# Designing a minibinder for a putative thioesterase

The target is a thioesterase putative domain-containing protein from Ignatzschineria.

Target sequence: MEKEQVTSLVELESNDYRDSSGSANLQEKGESGDEDICHYLSTWLAKEIPISQSLALTPLSWEQRKLIFKVPLQPNRNHMGTGFGGSLYTASLLVAWSWLHLKLRELGVTEGIHIVIQDAHIHYPAPMKADALAICEASSVAAWNRFAKMFSRYGRGRISLESHLESEGITTTQFKGDFVVYRA

Starting binder: QEPLEIDIEELTREEREEFERAFDALTDMSPEEVDDEEELEEAMEEFDVVVEALKAAIEERQQ

The two are predicted to dock like this:
């Protein structure tokens, strides 16, 4: 069962894009499909990563495989009234982690796996002075294909993902995380 | 593409270090190397050799 699931990981990625019969229905379900994924992720994070609730992170969009969270200032403020660095780091990490989680879920890879962050780098170019968006762009096709081939063959793969926060159009974090996915 | 998985928990400490070192080398490929399908295949073939040797060591201990 796991071998069949892993072997078809790359095929499911291709078939998901080619099986756009769901896309033909998306004009009627496009917003509900995106809202369904964001609702799923919100519920999932609240249950499985409860610290996300303390930061009040809210998934807003999964369009074109770009993941966006709302990051409110108020619960994440420091003593100066700007965003607390630890909260900004956590939001940057979780939007990238969640991006990977959603991609794996699309491919039916949801059971018996772990996603761990192995290395992280963050830069804080400017203070967060208002509510922010945490944004994770889709990986390149090449990076994803490499990860998928490795995971499919070895039950273990590594992928680097980048995210950032912006507040009022100003970048407040630049984040890079190296994630490992493996079967437990 | 055939799976080639190994049970990390059956490795000795030294074997696990070898596995992780080889895995890190495979994952540290530059973007240019990742875009080159032949380079990726060559890197995976090198890692396969390491994994096969470690699997053989596990099997030998279980006899």
């Amino acid at each position: 069962m796991e071998k069949e699931q892993v072997t078809s990981l790359v095929e499911l990625e291709s078939n998901d894009y080619r099986d756009s019969s769901g896309s033909a229905n998306l004009q009627e379900k496009g917003e509900s499909g995106d809202e369904d994924i964001c609702h799923y992720l919100s519920t999932w994070l609240a249950k499985e990563i409860p610290i996300s609730q303390s930061l009040a992170l809210t998934p807003l969009s999964w369009e074109q495989r770009k993941l966006i969270f709302k990051v409110p200032l108020q619960p994440n403020r420091n003593h100066m009234g700007t965003g607390f660095g630890g909260s900004l780091y956590t939001a940057s990490l979780l939007v990238a982690w969640s991006w990977l989680h959603l991609k794996l879920r699309e491919l039916g890879v949801t059971e018996g796996i772990h996603i761990v962050i192995q290395d992280a780098h963050i830069h804080y170019p400017a203070p967060m002075k208002a509510d922010a968006l945490a944004i994770c762009e889709a990986s390149s096709v090449a990076a994803w294909n490499r990860f998928a081939k490795m995971f499919s063959r070895y039950g273990r793969g590594r992928i680097s993902l980048e995210s950032h926060l912006e507040s009022e159009g100003i970048t407040t974090t630049q984040f890079k995380g190296d994630f490992v996915v493996y079967r437990a | 593409q055939e799976p080639l998985e190994i049970d990390i928990e059956e490795l000795t400490r030294e074997e696990r270090e070898e596995f992780e070192r080889a895995f890190d080398a495979l994952t540290d490929m530059s973007p240019e190397e990742v875009d080159d399908e032949e380079e990726l295949e060559e890197a995976m073939e090198e890692f396969d050799v390491v994994v096969e040797a470690l699997k053989a060591a596990i099997e030998e201990r279980q006899q």

All structures and binding effects described here are inferred by computation, not measured.

## Phenylalanine 23 to histidine, methionine 29 to arginine

How do two first-helix substitutions affect the template, our running best and initially the starting binder?

Prediction: Computed binding goes down sharply, and no reliable pose emerges. In the template, Phe23 lies against target Arg156, Gly157 and Arg158, while Met29 grazes target Arg146. Histidine offers less hydrophobic surface, and arginine adds positive charge near a positive patch. Either could be responsible.

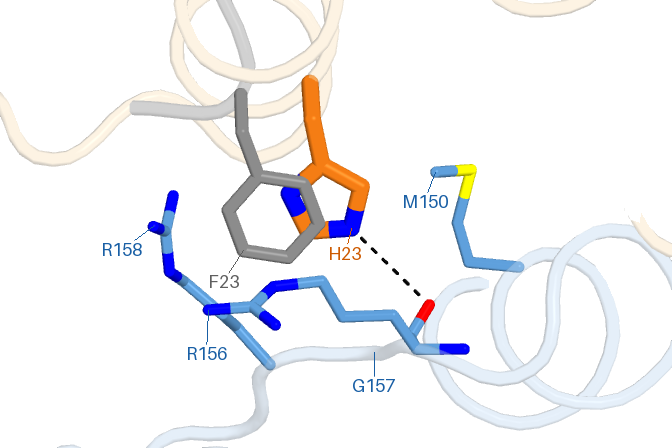
Phenylalanine 23 to histidine near target Met150, Arg156, Gly157 and Arg158, with the old side chain gray, the new orange and the target blue. These views use one predicted model apiece and draw its polar contacts as dashes; only those that persist from model to model count as bonds in the text.

## Glutamate 5 to aspartate, methionine 29 to glutamine

What follows from a shorter acid and a new amide?

Prediction: The pair is predicted to weaken binding. Glu5, in the binder's opening loop, rests on target Tyr154 and Gly155 and forms a salt bridge with Arg183. Asp5 makes no lasting contact, probably for lack of reach. Gln29 gains a hydrogen bond to target Arg146, while Leu4's backbone bond slips from target Arg153 to Tyr154.

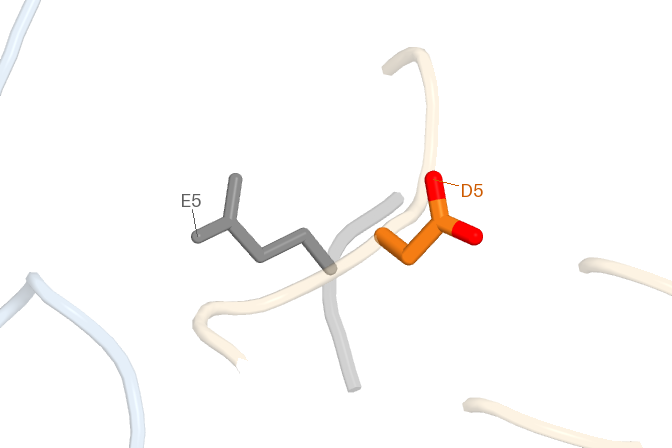
Glutamate 5 to aspartate, with the old binder overlaid on the new pose.

## Glutamate 37 to glutamine, aspartate 48 to histidine

Do these two second-helix acids matter?

Prediction: Replacing them is predicted to impair binding severely, leaving the pose uncertain. Glu37 only brushes target Lys149, but Asp48 forms a salt bridge with Arg153 and a hydrogen bond with Tyr154. Losing that acid is a plausible cause.

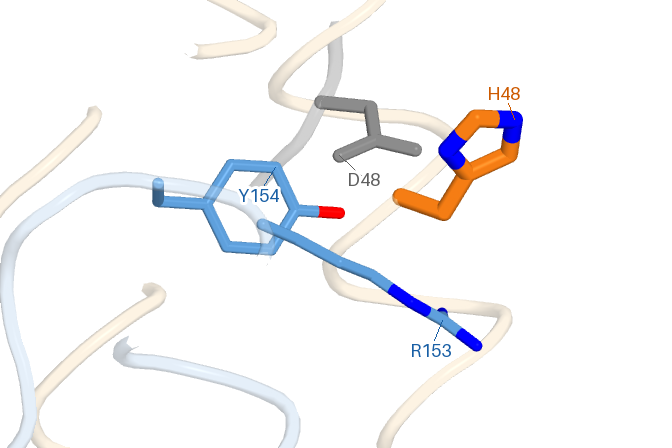
Aspartate 48 to histidine beside target Arg153 and Tyr154.

## Proline 3 to tryptophan, glutamate 5 to tryptophan, threonine 27 to aspartate, valine 34 to tyrosine

What do three aromatic side chains and a relocated acid bring?

Prediction: They are predicted to destabilize the complex greatly. Trp3 packs against target Arg153, and Asp27 pairs with Arg146 and Arg158. However, Trp5 replaces the Arg183 salt bridge with packing, Asp27 gives up Thr27's contact with target Met150, and Tyr34, between the helices, loses target Ala142. New contacts alone do not ensure a better design.

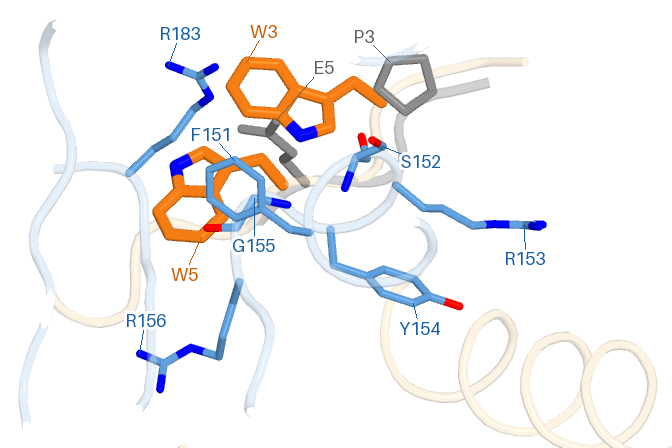
Glutamate 5 to tryptophan and proline 3 to tryptophan near target Arg153, Tyr154 and Arg183.

## Proline 3 to tyrosine, leucine 4 to methionine, phenylalanine 47 to methionine, aspartate 48 to glutamine

How does changing the opening loop and second helix together turn out?

Prediction: Computed binding falls steeply, with no dependable pose. The template's Leu4, Phe47 and Asp48 all touch target Tyr154, so its surroundings change in three places. Flexible methionines may fit less snugly, and glutamine cannot form the salt bridge to target Arg153.

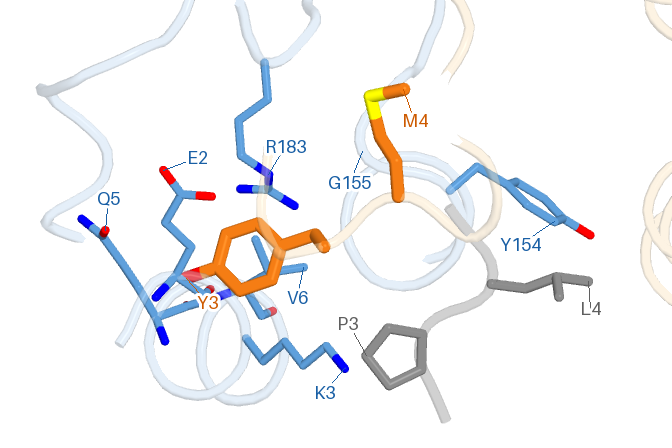
Leucine 4 to methionine and proline 3 to tyrosine, overlaid on the earlier pose, with target residues including Tyr154, Gly155 and Arg183.

## Glutamate 5 to arginine, isoleucine 8 to asparagine, phenylalanine 23 to tryptophan, leucine 40 to methionine

What happens when a charge reversal accompanies a larger ring?

Prediction: This set is predicted to weaken binding greatly, and its placement is unresolved. Arg5 may repel target Arg183, and Trp23 may be too bulky for the surface around target Gly157. Ile8 and Leu40, which contact target Arg156 faintly and Arg146 more firmly, also change, so the cause stays open.

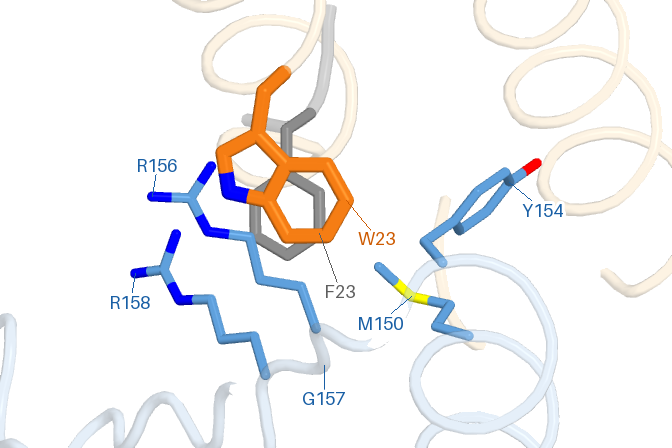
Phenylalanine 23 to tryptophan near target Met150, Tyr154, Arg156, Gly157 and Arg158.

## Glutamate 37 to isoleucine, methionine 44 to aspartate

Can the second helix move an acid to another position?

Prediction: The exchange is predicted to impair binding heavily, and no convincing pose results. Met44 spreads across target Lys149, Arg153 and Tyr154. Aspartate complements the nearby charges but probably cannot replace that long nonpolar chain. Ile37 also removes an acid near Lys149.

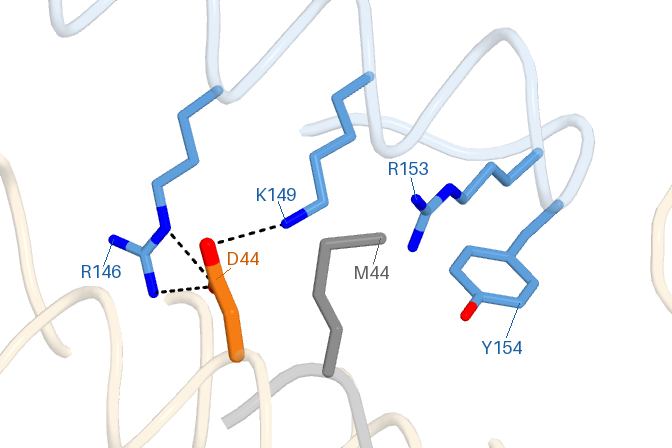
Methionine 44 to aspartate near target Arg146, Lys149, Arg153 and Tyr154.

## Phenylalanine 23 to glutamine, leucine 40 to tryptophan

What if one helix loses a ring and the other gains one?

Prediction: Computed binding drops markedly. Gln23 trades packing along target residues 156 to 158 for hydrogen bonds to Arg156, while Trp40 touches target Arg146 as leucine did. The binder shifts, suggesting that polar bonds may not hold it as the flat ring does.

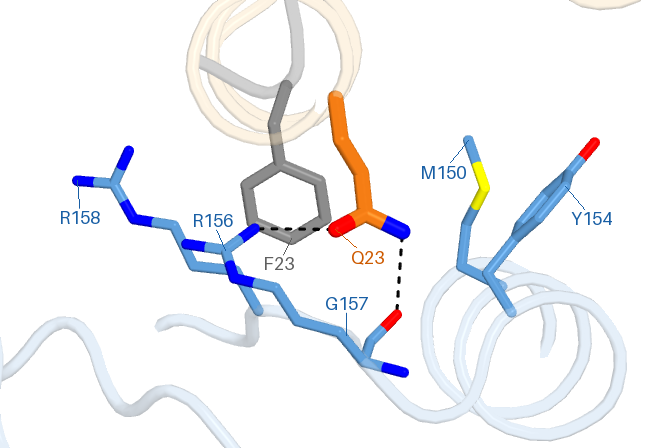
Phenylalanine 23 to glutamine near target Met150, Tyr154, Arg156, Gly157 and Arg158.

## Leucine 4 to tyrosine, aspartate 48 to arginine

How does the binder respond to two larger side chains?

Prediction: They are predicted to destabilize the complex severely, with no trustworthy pose. Both original residues meet target Arg153 and Tyr154. Tyrosine may crowd this corner, while Arg48 puts a positive charge where an acid paired with Arg153.

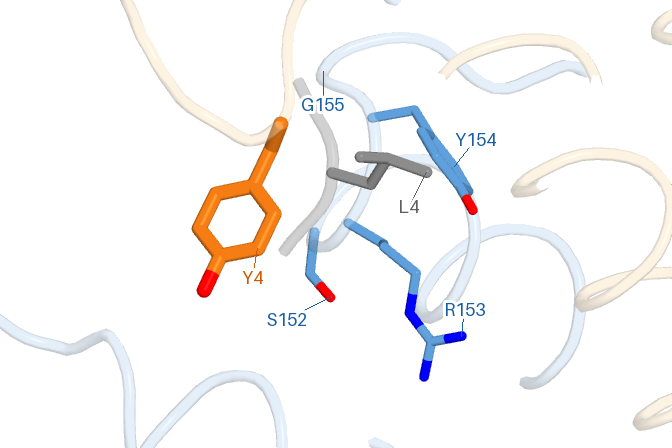
Leucine 4 to tyrosine near target Ser152, Arg153, Tyr154 and Gly155.

## Isoleucine 8 to leucine, threonine 27 to serine

Do two conservative substitutions make a difference?

Prediction: They are predicted to improve binding, and both enter the template. Leu8 just grazes target Arg156, as isoleucine did. Ser27 still lies against target Arg158 but loses the hydrogen bond to it and the contact with Met150. Binder Asp24 gains a salt bridge to Arg158, though the contacts do not clearly explain the gain.

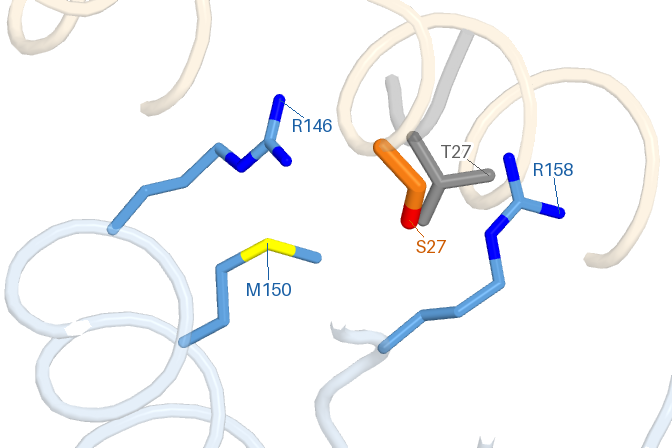
Threonine 27 to serine near target Arg146, Met150 and Arg158.

## Proline 3 to glutamine, phenylalanine 19 to arginine

What comes of making these two positions polar?

Prediction: Computed binding goes down substantially. Gln3, like proline, hardly engages the target. Phe19, in the first helix, rested against target Arg156, whereas Arg19 sets a like charge beside it. Repulsion and lost packing are the likely explanation.

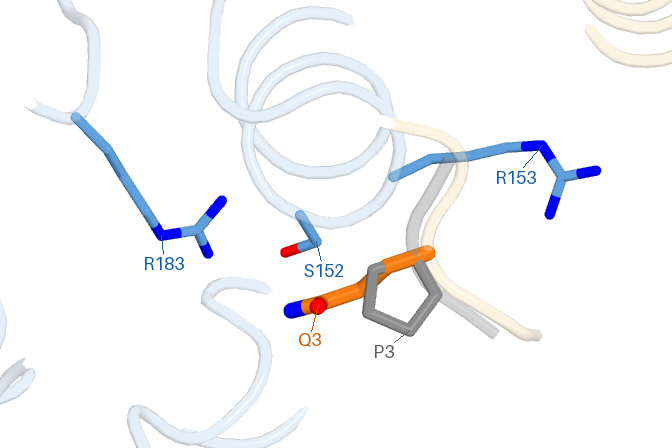
Proline 3 to glutamine near target Ser152, Arg153 and Arg183.

## Serine 30 to threonine, proline 31 to aspartate, leucine 40 to phenylalanine, glutamate 45 to arginine

How do two substitutions in each helix fare?

Prediction: Together they are predicted to strengthen binding, and all four join the template. Phe40 extends leucine's contact with target Arg146 to Met150. At previously unengaged positions, Thr30 meets target Arg146 and Asp31 hydrogen-bonds to target Ser160, despite the nearby negative charge of target Asp178. Arg45 makes no lasting contact.

Elsewhere, binder Glu37 and Glu41 gain salt bridges to target Arg146 and Lys149, respectively, and Phe23 reaches target Val180. This broader interface may outweigh the loss of Ser27's backbone bond to Arg146 and Val34's contact with target Ala142, but no single substitution can be credited.

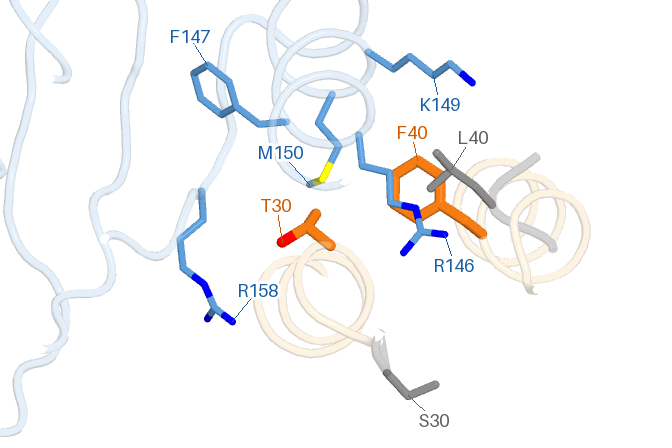
Leucine 40 to phenylalanine and serine 30 to threonine near target Arg146, Phe147, Lys149, Met150 and Arg158.

## Phenylalanine 23 to tryptophan, serine 27 to tyrosine

What does extra aromatic bulk do in the first helix?

Prediction: It is predicted to impair binding greatly. Trp23 gains target Tyr154 but loses Gly157, Arg158 and Val180, while Tyr27 occupies Met150, Gly157 and Arg158. The binder moves and its opening loop loses backbone bonds to target Arg153, consistent with overcrowding.

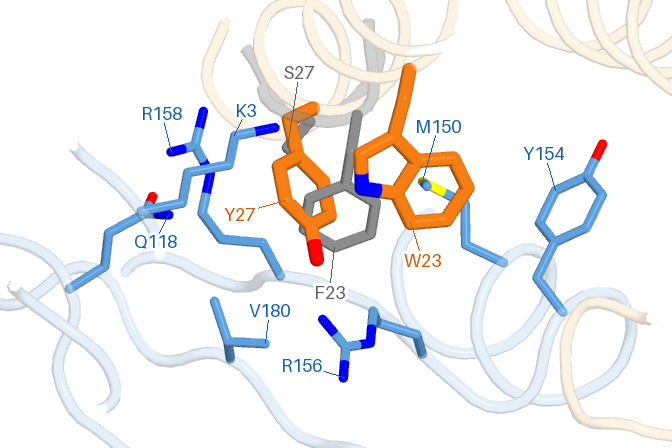
Phenylalanine 23 to tryptophan and serine 27 to tyrosine near target Met150, Tyr154, Arg156, Arg158 and Val180.

## Glutamate 5 to leucine, phenylalanine 40 to leucine

How does leucine serve at these two positions?

Prediction: Computed binding goes down. Leu5 keeps target Tyr154 but loses Gly155 and the Arg183 salt bridge. Leu40 no longer reaches target Met150, and binder Glu37 loses its bridge to target Arg146. Either substitution could account for the decline.

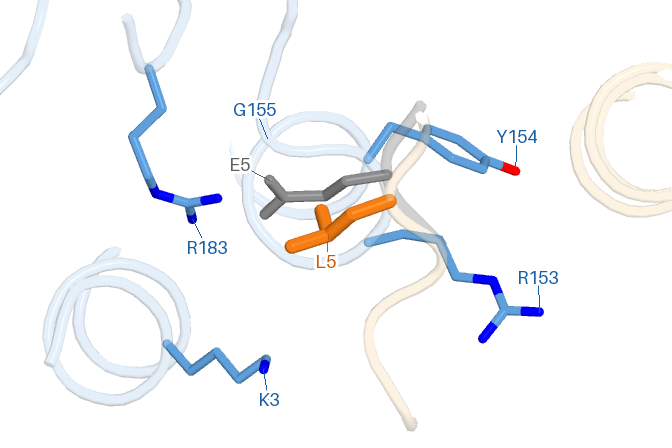
Glutamate 5 to leucine near target Arg153, Tyr154, Gly155 and Arg183.

## Leucine 4 to phenylalanine, glutamate 5 to aspartate, methionine 44 to isoleucine, aspartate 48 to glutamate

Does shape matter when hydrophobicity and charge are broadly preserved?

Prediction: These substitutions are predicted to weaken binding sharply. Glu48 retains aspartate's bonds to target Arg153 and Tyr154. But Phe4 loses the backbone bond to Arg153, Asp5 again disengages, and branched Ile44 only skims the surface methionine covered. Length and shape appear important.

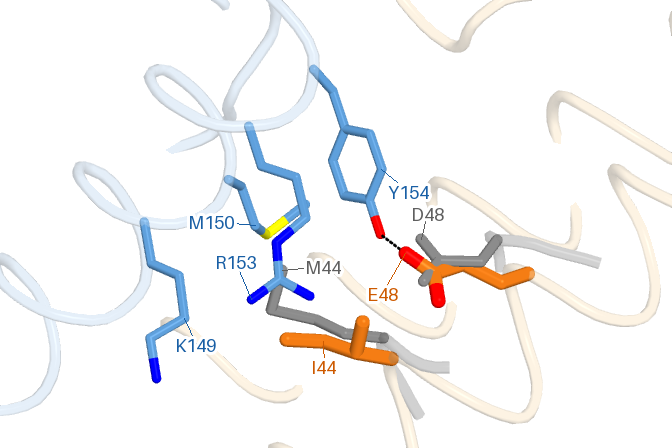
Methionine 44 to isoleucine and aspartate 48 to glutamate near target Lys149, Met150, Arg153 and Tyr154.

## Phenylalanine 19 to leucine, aspartate 24 to threonine, serine 27 to aspartate, methionine 29 to lysine

What results from reworking the first helix?

Prediction: The complex is predicted to be strongly destabilized, and the pose changes. Leu19 loses target Arg156, and Thr24 gives up aspartate's bonds to target Gln118 and Arg158. Lys29 loses methionine's backbone bond to target Arg146. Asp27's new salt bridge to Arg156 apparently cannot compensate.

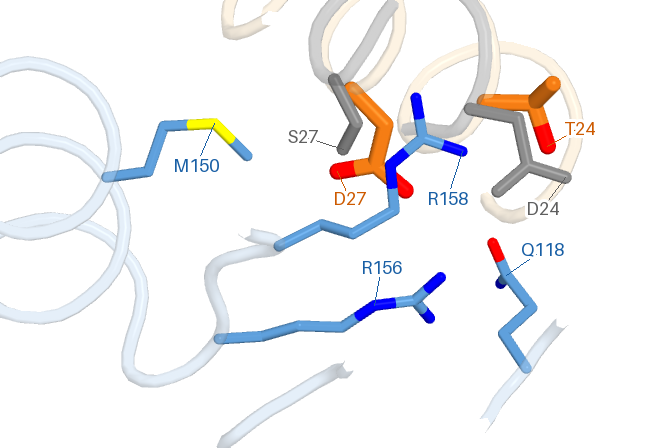
Serine 27 to aspartate and aspartate 24 to threonine near target Gln118, Met150, Arg156 and Arg158.

## Glutamate 2 to tyrosine, proline 3 to tryptophan, phenylalanine 23 to glutamine, glutamate 37 to asparagine

What about rings in the opening loop and amides in the helices?

Prediction: Computed binding falls greatly, without a reliable pose. Gln23 removes the ring spanning target Met150 to Val180, and Asn37 cannot form glutamate's salt bridges to target Arg146 and Lys149. The new rings might also disturb position 2's backbone bond to target Arg153.

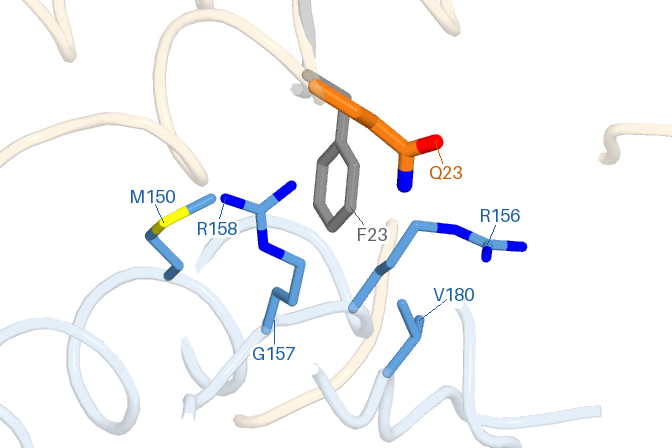
Phenylalanine 23 to glutamine, overlaid on the earlier pose, near target Met150, Arg156, Gly157, Arg158 and Val180.

## What this target wants from a binder

The best design carries Leu8, Ser27, Thr30, Asp31, Phe40 and Arg45. It is predicted to bind far better than the starting binder, through a confidently modelled interface.

Final binder: QEPLEIDLEELTREEREEFERAFDALSDMTDEEVDDEEEFEEAMREFDVVVEALKAAIEERQQ

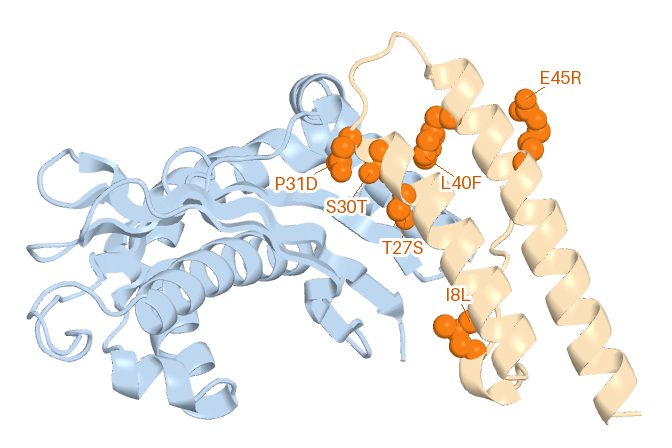
The final complex, with the target pale blue, the binder pale orange and the changed side chains as orange spheres.

Because substitutions always come in groups, preferences at individual positions remain inferences. The predictions favor well-fitted nonpolar side chains: binder Phe23 across target Met150, residues 156 to 158 and Val180, Phe19 against Arg156, and Phe40 against Arg146 and Met150. Binder Leu4, Met44 and Phe47 surround target Tyr154, while the opening loop's backbone bonds to Arg153.

They also favor acids that reach the target's positive charges: Glu5 for Arg183, Asp24 and Asp28 for Arg158, Glu37 and Glu41 for Lys149, with Glu37 also meeting Arg146, and Asp48 for Arg153. Position 27 does best small and uncharged.

The predictions argue against positive charges facing these arginines, a shorter or neutral side chain at position 5, polar or bulkier replacements for Phe23, and extra rings in the opening loop.